# Reading a minibinder interface on a Bacillales FeS cluster biogenesis protein

Target, an FeS cluster biogenesis domain-containing protein from Bacillales: MKIQITEKAQQILDHYHTEQGILKLHYETEGCGCAVSGVNELWLVEHAAPEDIEIVTNAQPVYVEMAKQVFLDEALTIDYSEQTKMFMLKSPQQILTPRMTFTNKITIN

Starting minibinder, 76 residues: SPEEESFNGFSEEDLEKIMEVSRQYMAHLEERLRRLLEAGDVDEEEVRRTRKMMRRNERKYRMIKRAYERARRRSQ

Computed backbone of the complex, before any changes:
């Protein structure tokens, strides 16, 4: 698996200071272990989970849950849309998530 | 292929976990397709999309299964 992060997406991630943690491409599924339809999300987390793998990119590393690779493509691009003000996940074959949210999961009291 | 080669680094156990997720997904897509085709007013666009997802998942499953079989032979 290969992930590229566009210049625009890098600028937005830098604004959120994502190098202070771990950038994760999370595949959110509904319900009781049924991978029916999921949504890709970008998470900033403090630590990688044991089931995560590190993907080297042209910028900061991105972590992905190993078993969820089945829902992804071999070549992925993380982009940012000025029109929607949201990230986008795409591949040469398809747009996997046209409006991908970013969430900082590093909760501080 | 580069995609298939990326699975060569996984253990037999890890590849088995990935294959299980792929089988569960295929079972869901098959049920979705059955329900779409049984509807009184067939949504042709959704049928085409579902069939495309099924073909894509089947191709990936075969790649993962080949990597699993190679990993199993190495452990014997």
């Amino acid at each position: 698996m290969k992930i590229q992060i566009t210049e625009k997406a890098q600028q937005i991630l830098d604004h959120y200071h994502t190098e202070q943690g771990i950038l994760k491409l999370h595949y959110e599924t509904e319900g009781c272990g049924c991978a029916v339809s999921g949504v890709n999300e970008l998470w900033l987390v403090e630590h990688a989970a044991p089931e995560d793998i590190e993907i080297v990119t042209n910028a900061q590393p991105v972590y992905v849950e190993m078993a969820k690779q089945v829902f992804l493509d071999e070549a992925l691009t993380i982009d940012y849309s000025e029109q929607t003000k949201m990230f986008m996940l795409k591949s040469p074959q398809q747009i996997l998530t046209p409006r991908m949210t970013f969430t900082n999961k590093i909760t501080i009291n | 292929s580069p995609e298939e080669e990326s699975f060569n680094g996984f253990s037999e156990e890890d590849l088995e976990k990935i294959m299980e997720v792929s089988r569960q997904y295929m079972a869901h897509l098959e049920e979705r397709l059955r329900r779409l085709l049984e509807a009184g007013d067939v949504d042709e666009e959704e049928v085409r999309r579902t069939r495309k997802m099924m073909r894509r998942n089947e191709r990936k499953y075969r790649m993962i299964k080949r990597a699993y079989e190679r990993a199993r032979r190495r452990s014997q």

The site had two chemically different halves. One was largely hydrophobic, formed by the target's helical residues M66, A67, Q69, V70 and F71, along with I53 from a strand and V36 from a loop. The other was more polar, comprising the target loop of L72, D73 and E74, together with Q93 and Q94.

In the starting binder, F10 and the helix 2 residues D14, I18, V21, Y25 and H28 covered the hydrophobic half. Binder R56 and K60 reached the acidic loop from helix 3, and E3 approached it from helix 1. Every structure and binding effect described here was a computer prediction, with nothing measured. Each design made one replacement in the incumbent, meaning the best binder up to that point, and was compared with it.

## Around the acidic loop

The first design was E3N. Binder E3 lay against target E74, which put two negative charges close together. The modelled interface deteriorated, and the starting binder remained the incumbent. The variant could not be placed reliably on the target, so there were no new contacts to inspect. Removing an apparent charge repulsion was evidently not enough to help.

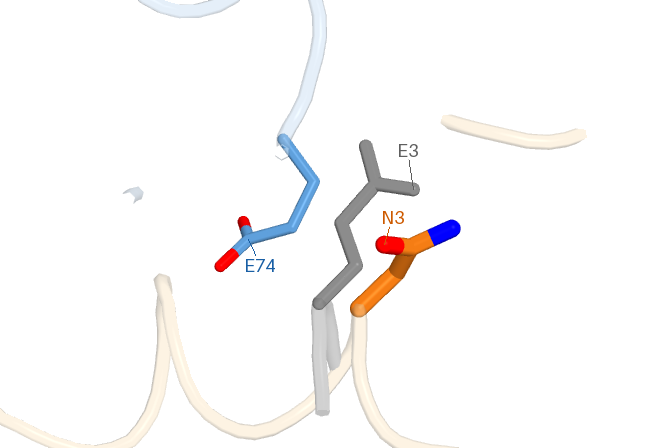
E3N overlaid on the incumbent's pose near target E74, with the old side chain in gray, the new one in orange and the target in blue. Throughout, dashed lines are the polar contacts of just the one model drawn; the text counts only contacts that most of the models share.

E3K reversed the charge of the same glutamate beside target E74. This also made the modelled interface deteriorate, and the binding arrangement was again uncertain. Lysine could in principle have formed a salt bridge with E74, but opposite charges on an exposed surface often gain little, because water already solvates them well. The contacts did not explain why the result was actually worse.

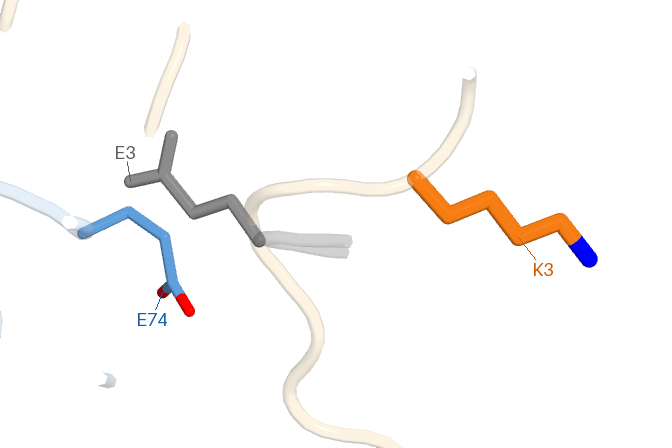
E3K overlaid on the incumbent's pose, beside target E74.

On helix 3, R56N replaced an arginine that made a salt bridge with target D73 and a hydrogen bond to the backbone of target L72. The modelled interface deteriorated, leaving no dependable position for the binder. Asparagine can donate hydrogen bonds, but it is neutral and much shorter, so it probably could not do the arginine's job across that gap.

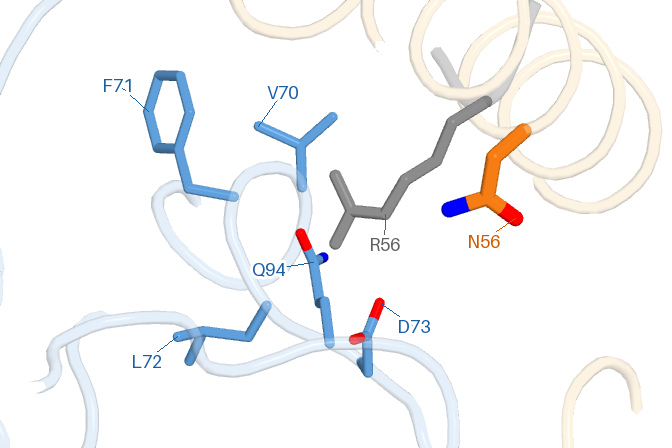
R56N with target V70, F71, L72, D73 and Q94.

S6N changed a helix 1 serine that only grazed target M1 and E74. The result was a deterioration of the modelled interface, and the starting binder stayed in place. No trustworthy complex emerged for the variant. The larger amide may have suited the helix or the available space less well, though such faint original contacts offered little evidence.

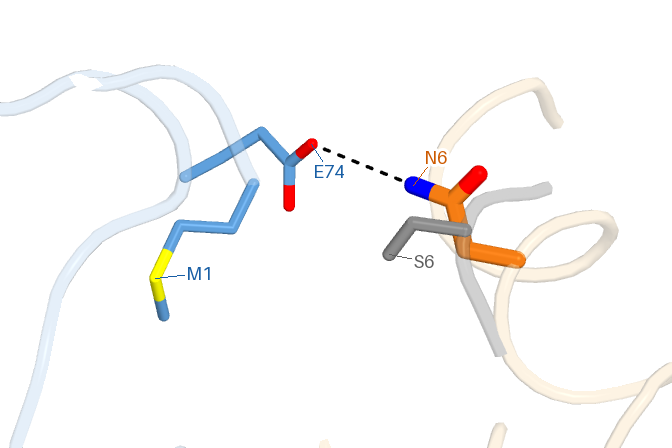
S6N near target M1 and E74.

K52Y put a tyrosine on helix 3, where the lysine had made no lasting contact with the target. The modelled interface improved greatly, and this design became the incumbent. Y52 hydrogen-bonded to target D73 and rested against both D73 and Q93. One helical turn away, binder R56 now lay closely along target L72 and D73, while binder V21 lost its contact with target V70. Tyrosine probably suited this polar patch because its rigid ring supplied a contact surface while presenting a hydroxyl to the aspartate.

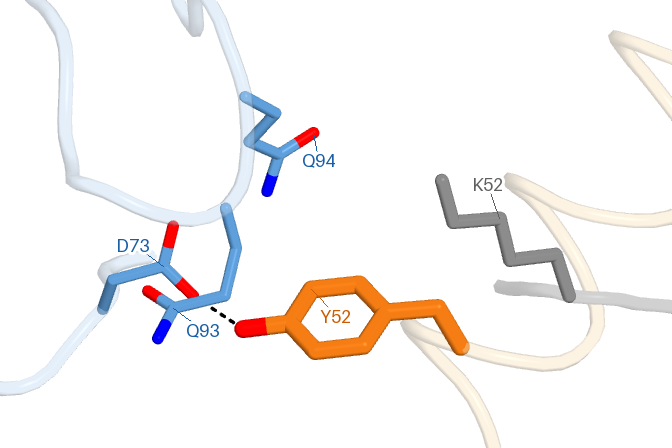
K52Y with target D73, Q93 and Q94.

## The target helix from M66 to V70

D14N removed the charge from a helix 2 aspartate that sat against target M66. The modelled interface was essentially unchanged, so the incumbent kept D14. The asparagine touched M66 too, suggesting that this contact depended little on charge as long as the side chain kept about the same size and shape.

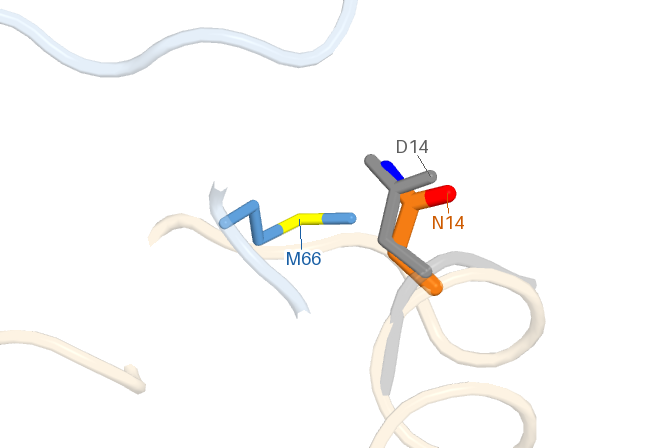
D14N beside target M66.

D14F offered target M66 an aromatic ring in place of that same small aspartate. Here the modelled interface deteriorated sharply, and the binder no longer had a well-defined placement. Phenylalanine and methionine often pair well, but only when there is room. Given that asparagine had been tolerated, the ring's bulk or hydrophobicity was a likelier cause than the loss of charge.

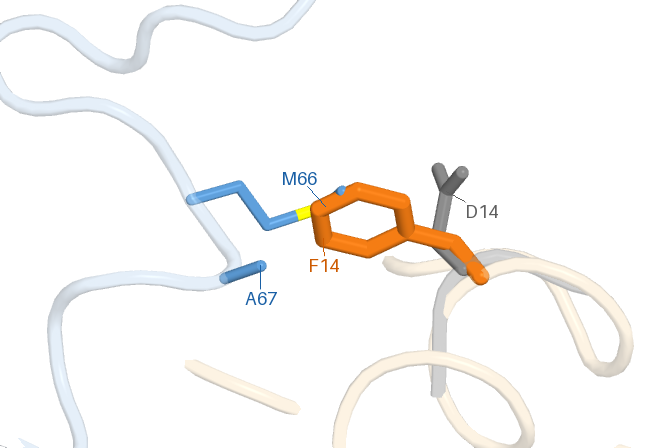
D14F overlaid on the incumbent's pose, with target M66 and A67.

F7W enlarged an aromatic residue on helix 1, where phenylalanine had just brushed target Q69. The modelled interface improved, and W7 joined Y52 in the incumbent. The tryptophan lay across target A67, Q69 and V70. Its larger ring system probably spanned a gap that phenylalanine had left open, covering more of the target helix.

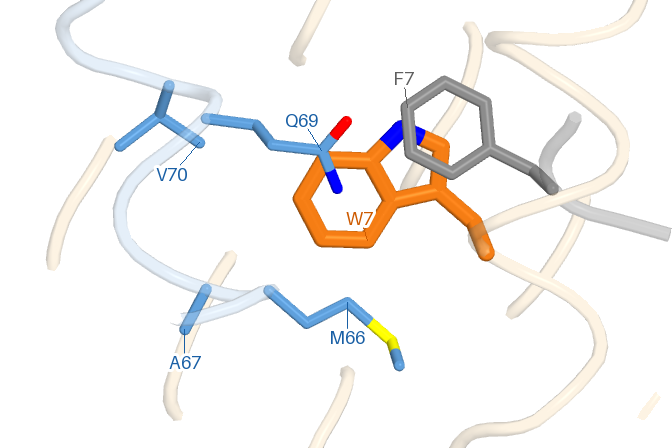
F7W with target M66, A67, Q69 and V70.

W7Q then exchanged that tryptophan, with its contacts to target A67, Q69 and V70, for a flexible polar residue. A large deterioration of the modelled interface followed, and W7 was retained. The glutamine variant gave no reliable bound structure. Taken together, the results for glutamine, phenylalanine and tryptophan suggested that this position benefited from a broad aromatic surface.

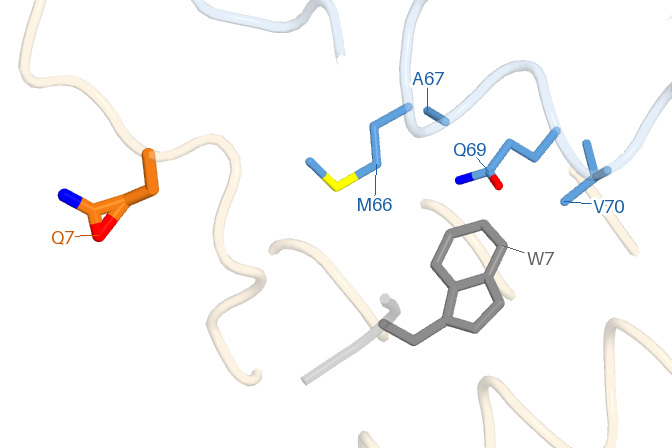
W7Q overlaid on the incumbent's pose, with target M66, A67, Q69 and V70.

## Target D73 and the strand residues

Y52F removed only the hydroxyl from the tyrosine that hydrogen-bonded to target D73 and leaned on D73 and Q93. The modelled interface deteriorated severely. Phenylalanine still touched both target residues, but the hydrogen bond was gone. Nearby, binder R56 gained a hydrogen bond to the backbone of target L72 as binder K60 lost its own. Because the ring contacts survived, the comparison pointed to the hydroxyl as a major part of the tyrosine's predicted contribution.

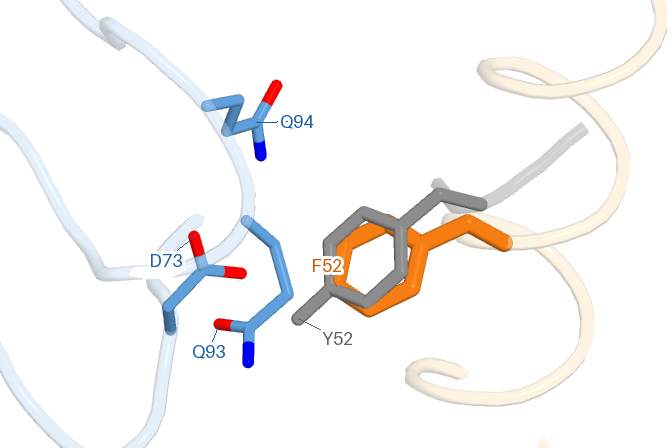
Y52F with target D73, Q93 and Q94.

G9Q added a side chain in helix 1, at a glycine with no persistent target contact. With it the modelled interface improved, giving an incumbent that carried W7, Q9 and Y52. The glutamine made only glancing contact with target I53, and binder K60 stopped resting on target V70, so the contacts hardly explained the gain. Glutamine favors helices more than glycine does, and it may have steadied the segment carrying binder W7 and F10.

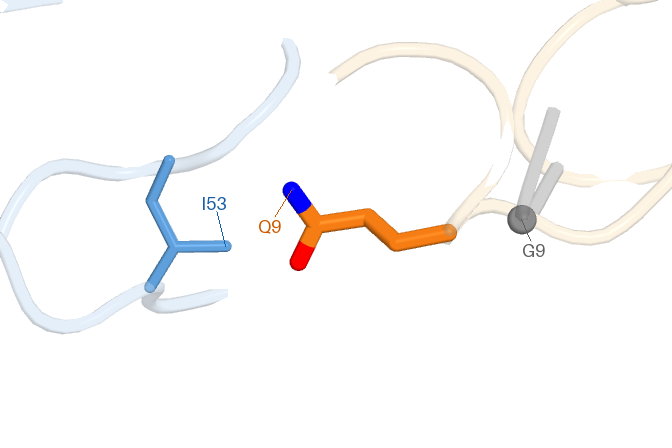
G9Q near target I53.

R56Y replaced an arginine that by then lay along target L72 and D73, formed a salt bridge with D73 and hydrogen-bonded to the backbone of target F71. The modelled interface deteriorated markedly, and the binder's position became uncertain. Tyrosine offered size and a hydrogen-bond donor, yet like asparagine it could not stand in for arginine. The position probably needed the combination of reach, flexibility and a positively charged tip.

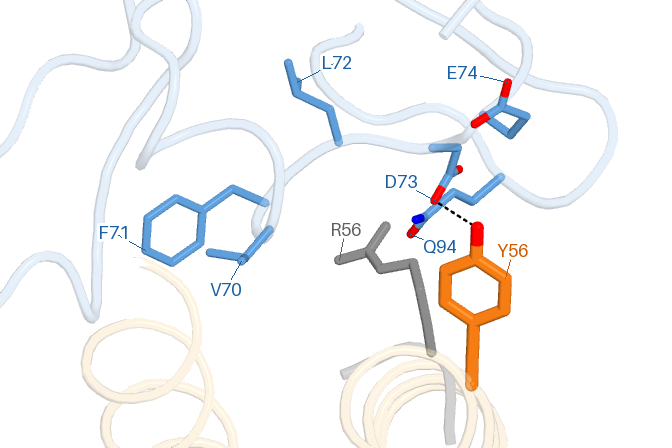
R56Y with target V70, F71, L72, D73, E74 and Q94.

M53R introduced another arginine on helix 3, at a methionine that had not consistently touched the target. The modelled interface held about level, and the replacement was not carried forward. R53 merely skimmed target Q94 and formed no salt bridge. Extra positive charge apparently added little when it had no acidic partner.

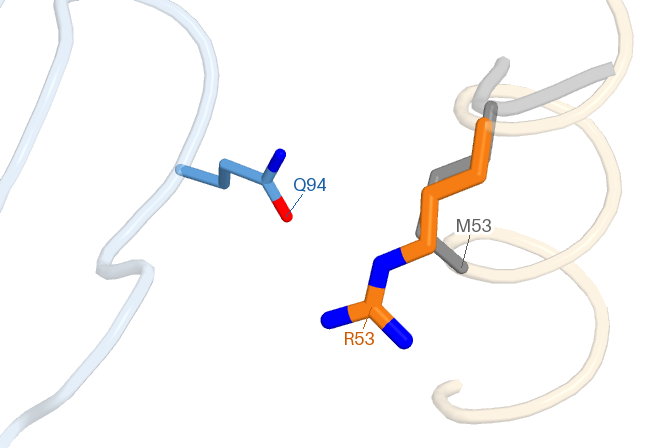
M53R near target Q94.

Y52K restored the original lysine in place of the tyrosine that engaged target D73 and Q93, this time with binder W7 and Q9 present. The modelled interface deteriorated by a wide margin. Lysine scarcely reached Q93, and binder R56 lost both its close fit against target L72 and D73 and its hydrogen bond to the F71 backbone.

Binder V21 and S22 gained contact with target V70, and binder K60 hydrogen-bonded to the backbone of target Q69, but these did not compensate. The changes largely mirrored those of K52Y, supporting the idea that Y52 helped to seat R56 as well as making its own contacts.

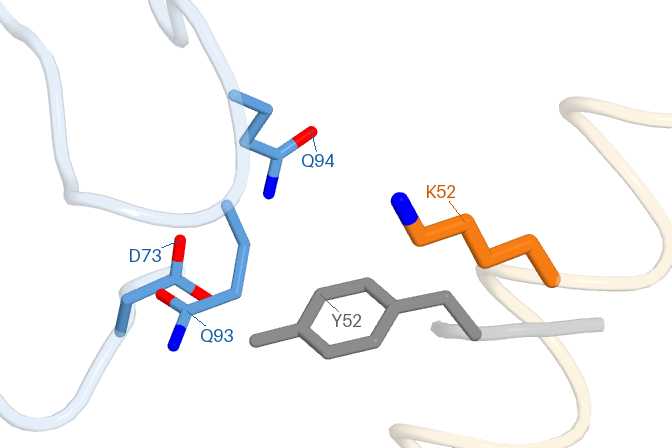
Y52K with target D73, Q93 and Q94.

## The flanks at target M66 and E74

D14N was tried again in the incumbent that now included W7 and Q9, where the aspartate still rested on target M66. Once more the modelled interface showed no real change, and D14 stayed. N14 kept the M66 contact, while binder Y52 gained contact with target Q94 and binder K60 with target V70. The charge again appeared dispensable, and the added contacts brought no clear predicted benefit.

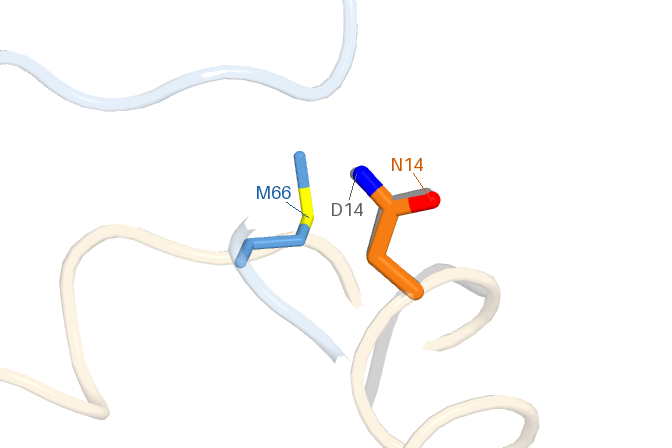
D14N next to target M66.

E3V placed a small hydrophobic residue where the binder's glutamate still lay against the like-charged target E74. The modelled interface neither improved nor deteriorated appreciably, so E3 was kept. Valine preserved the contact with E74 without the charge, suggesting that the repulsion had cost little. Since E3N and E3K had been made in the starting binder, the milder result here could have reflected either valine itself or a more tolerant incumbent.

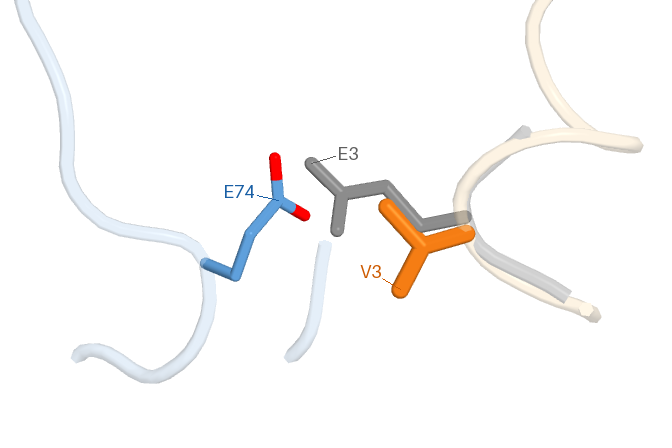
E3V beside target E74.

## Facing target V70 and Q94

S22L enlarged a helix 2 serine that lightly touched target V70. The modelled interface deteriorated substantially. Leucine did settle against V70, but binder E3 lost contact with target E74, binder I18 lost contact with target M66, and binder R56 lost its hydrogen bond to the backbone of target F71. The larger side chain probably acted as a wedge, gaining a local contact while disturbing the fit of all three helices.

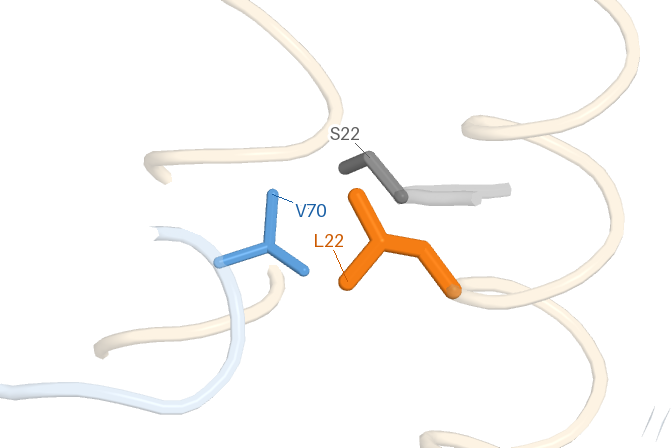
S22L beside target V70.

R49D swapped a helix 3 arginine, which hydrogen-bonded to target Q94, for a short acidic residue. This produced a steep deterioration of the modelled interface. D49 lacked the Q94 bond and only faintly contacted target V36. Binder H28 no longer rested on V36, and binder R56 lost its close fit against target D73, although R56 gained a hydrogen bond to the target L72 backbone and binder K60 met target V70. Shorter reach and a negative charge on the helix facing the acidic loop were both plausible causes, which this replacement could not separate.

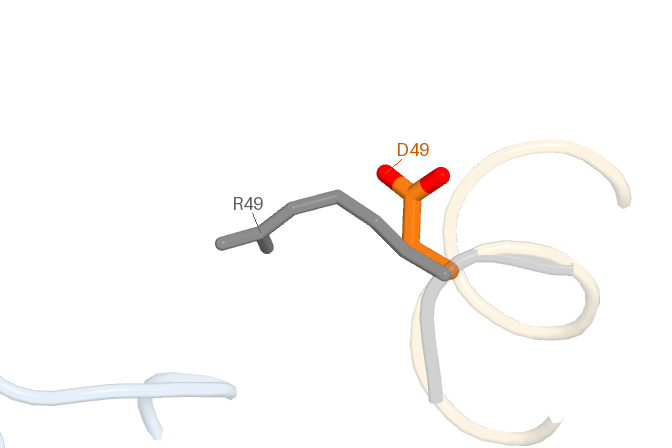
R49D with the incumbent overlaid on the variant's pose and no target residue near enough to be drawn.

N57D turned a helix 3 amide, in marginal contact with target V70, into a carboxylate of nearly the same shape. The modelled interface deteriorated, and the incumbent stood. D57 had no stable target contact, while binder K60 came to lie against V70. With size almost constant, charge was the likely problem, perhaps because a carboxylate is costly to shield from water near a hydrophobic surface.

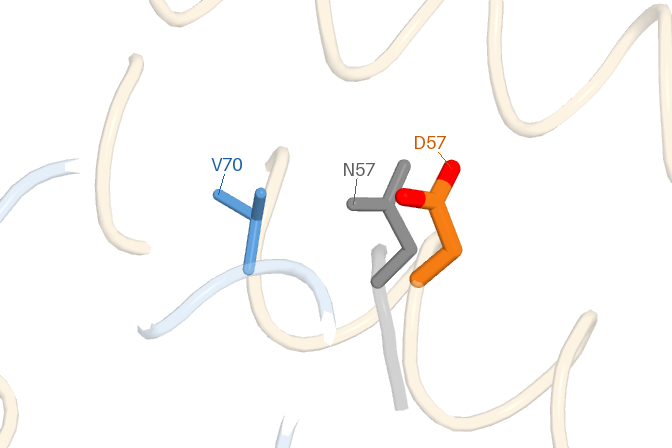
N57D near target V70.

## The interface as a whole

The best design overall combined F7W, G9Q and K52Y, and its modelled interface was confidently predicted and greatly improved over that of the starting binder.

Final sequence: SPEEESWNQFSEEDLEKIMEVSRQYMAHLEERLRRLLEAGDVDEEEVRRTRYMMRRNERKYRMIKRAYERARRRSQ

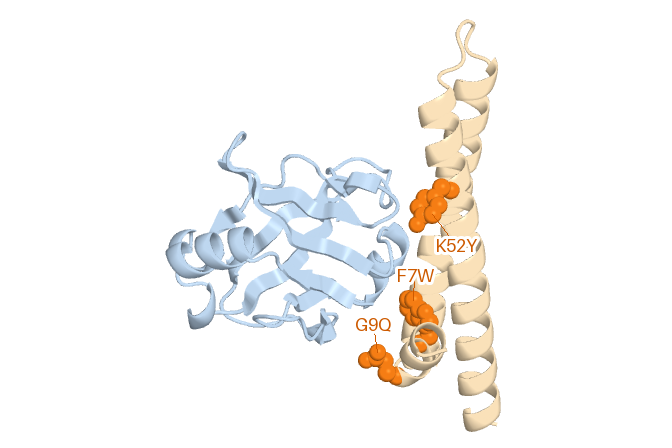
The whole final complex, with the target in pale blue, the binder in pale orange and the side chains from F7W, G9Q and K52Y as orange spheres.

On the polar half of the site, the predictions favored long hydrogen-bond donors on binder helix 3. Position 52 called for tyrosine, with its ring against target D73 and Q93 and its hydroxyl available to D73. Position 56 did best with arginine, which paired with target D73 and bonded to the F71 backbone. Binder R49 reached target Q94, and binder K60, which was never varied, formed a salt bridge with target E74 in the final model.

On the hydrophobic half, the predictions favored tryptophan at binder position 7, which rested on target Q69 in the final model, and glutamine over glycine at position 9. Binder F10, I18, V21, Y25 and H28 together covered target I53, M66, A67, F71 and V36, though no alternatives were tested at those positions. Binder position 14 accepted either aspartate or asparagine against target M66.

The predictions argued against bulky hydrophobic residues at binder positions 14 and 22, aspartate at 49 and 57, and loss of the aromatic ring at 7, the hydroxyl at 52 or the arginine at 56. They also gave no reward for removing the like charge at binder position 3. A new contact was best judged by whether it left the rest of the modelled interface seated, especially binder Y52 and R56 around target D73.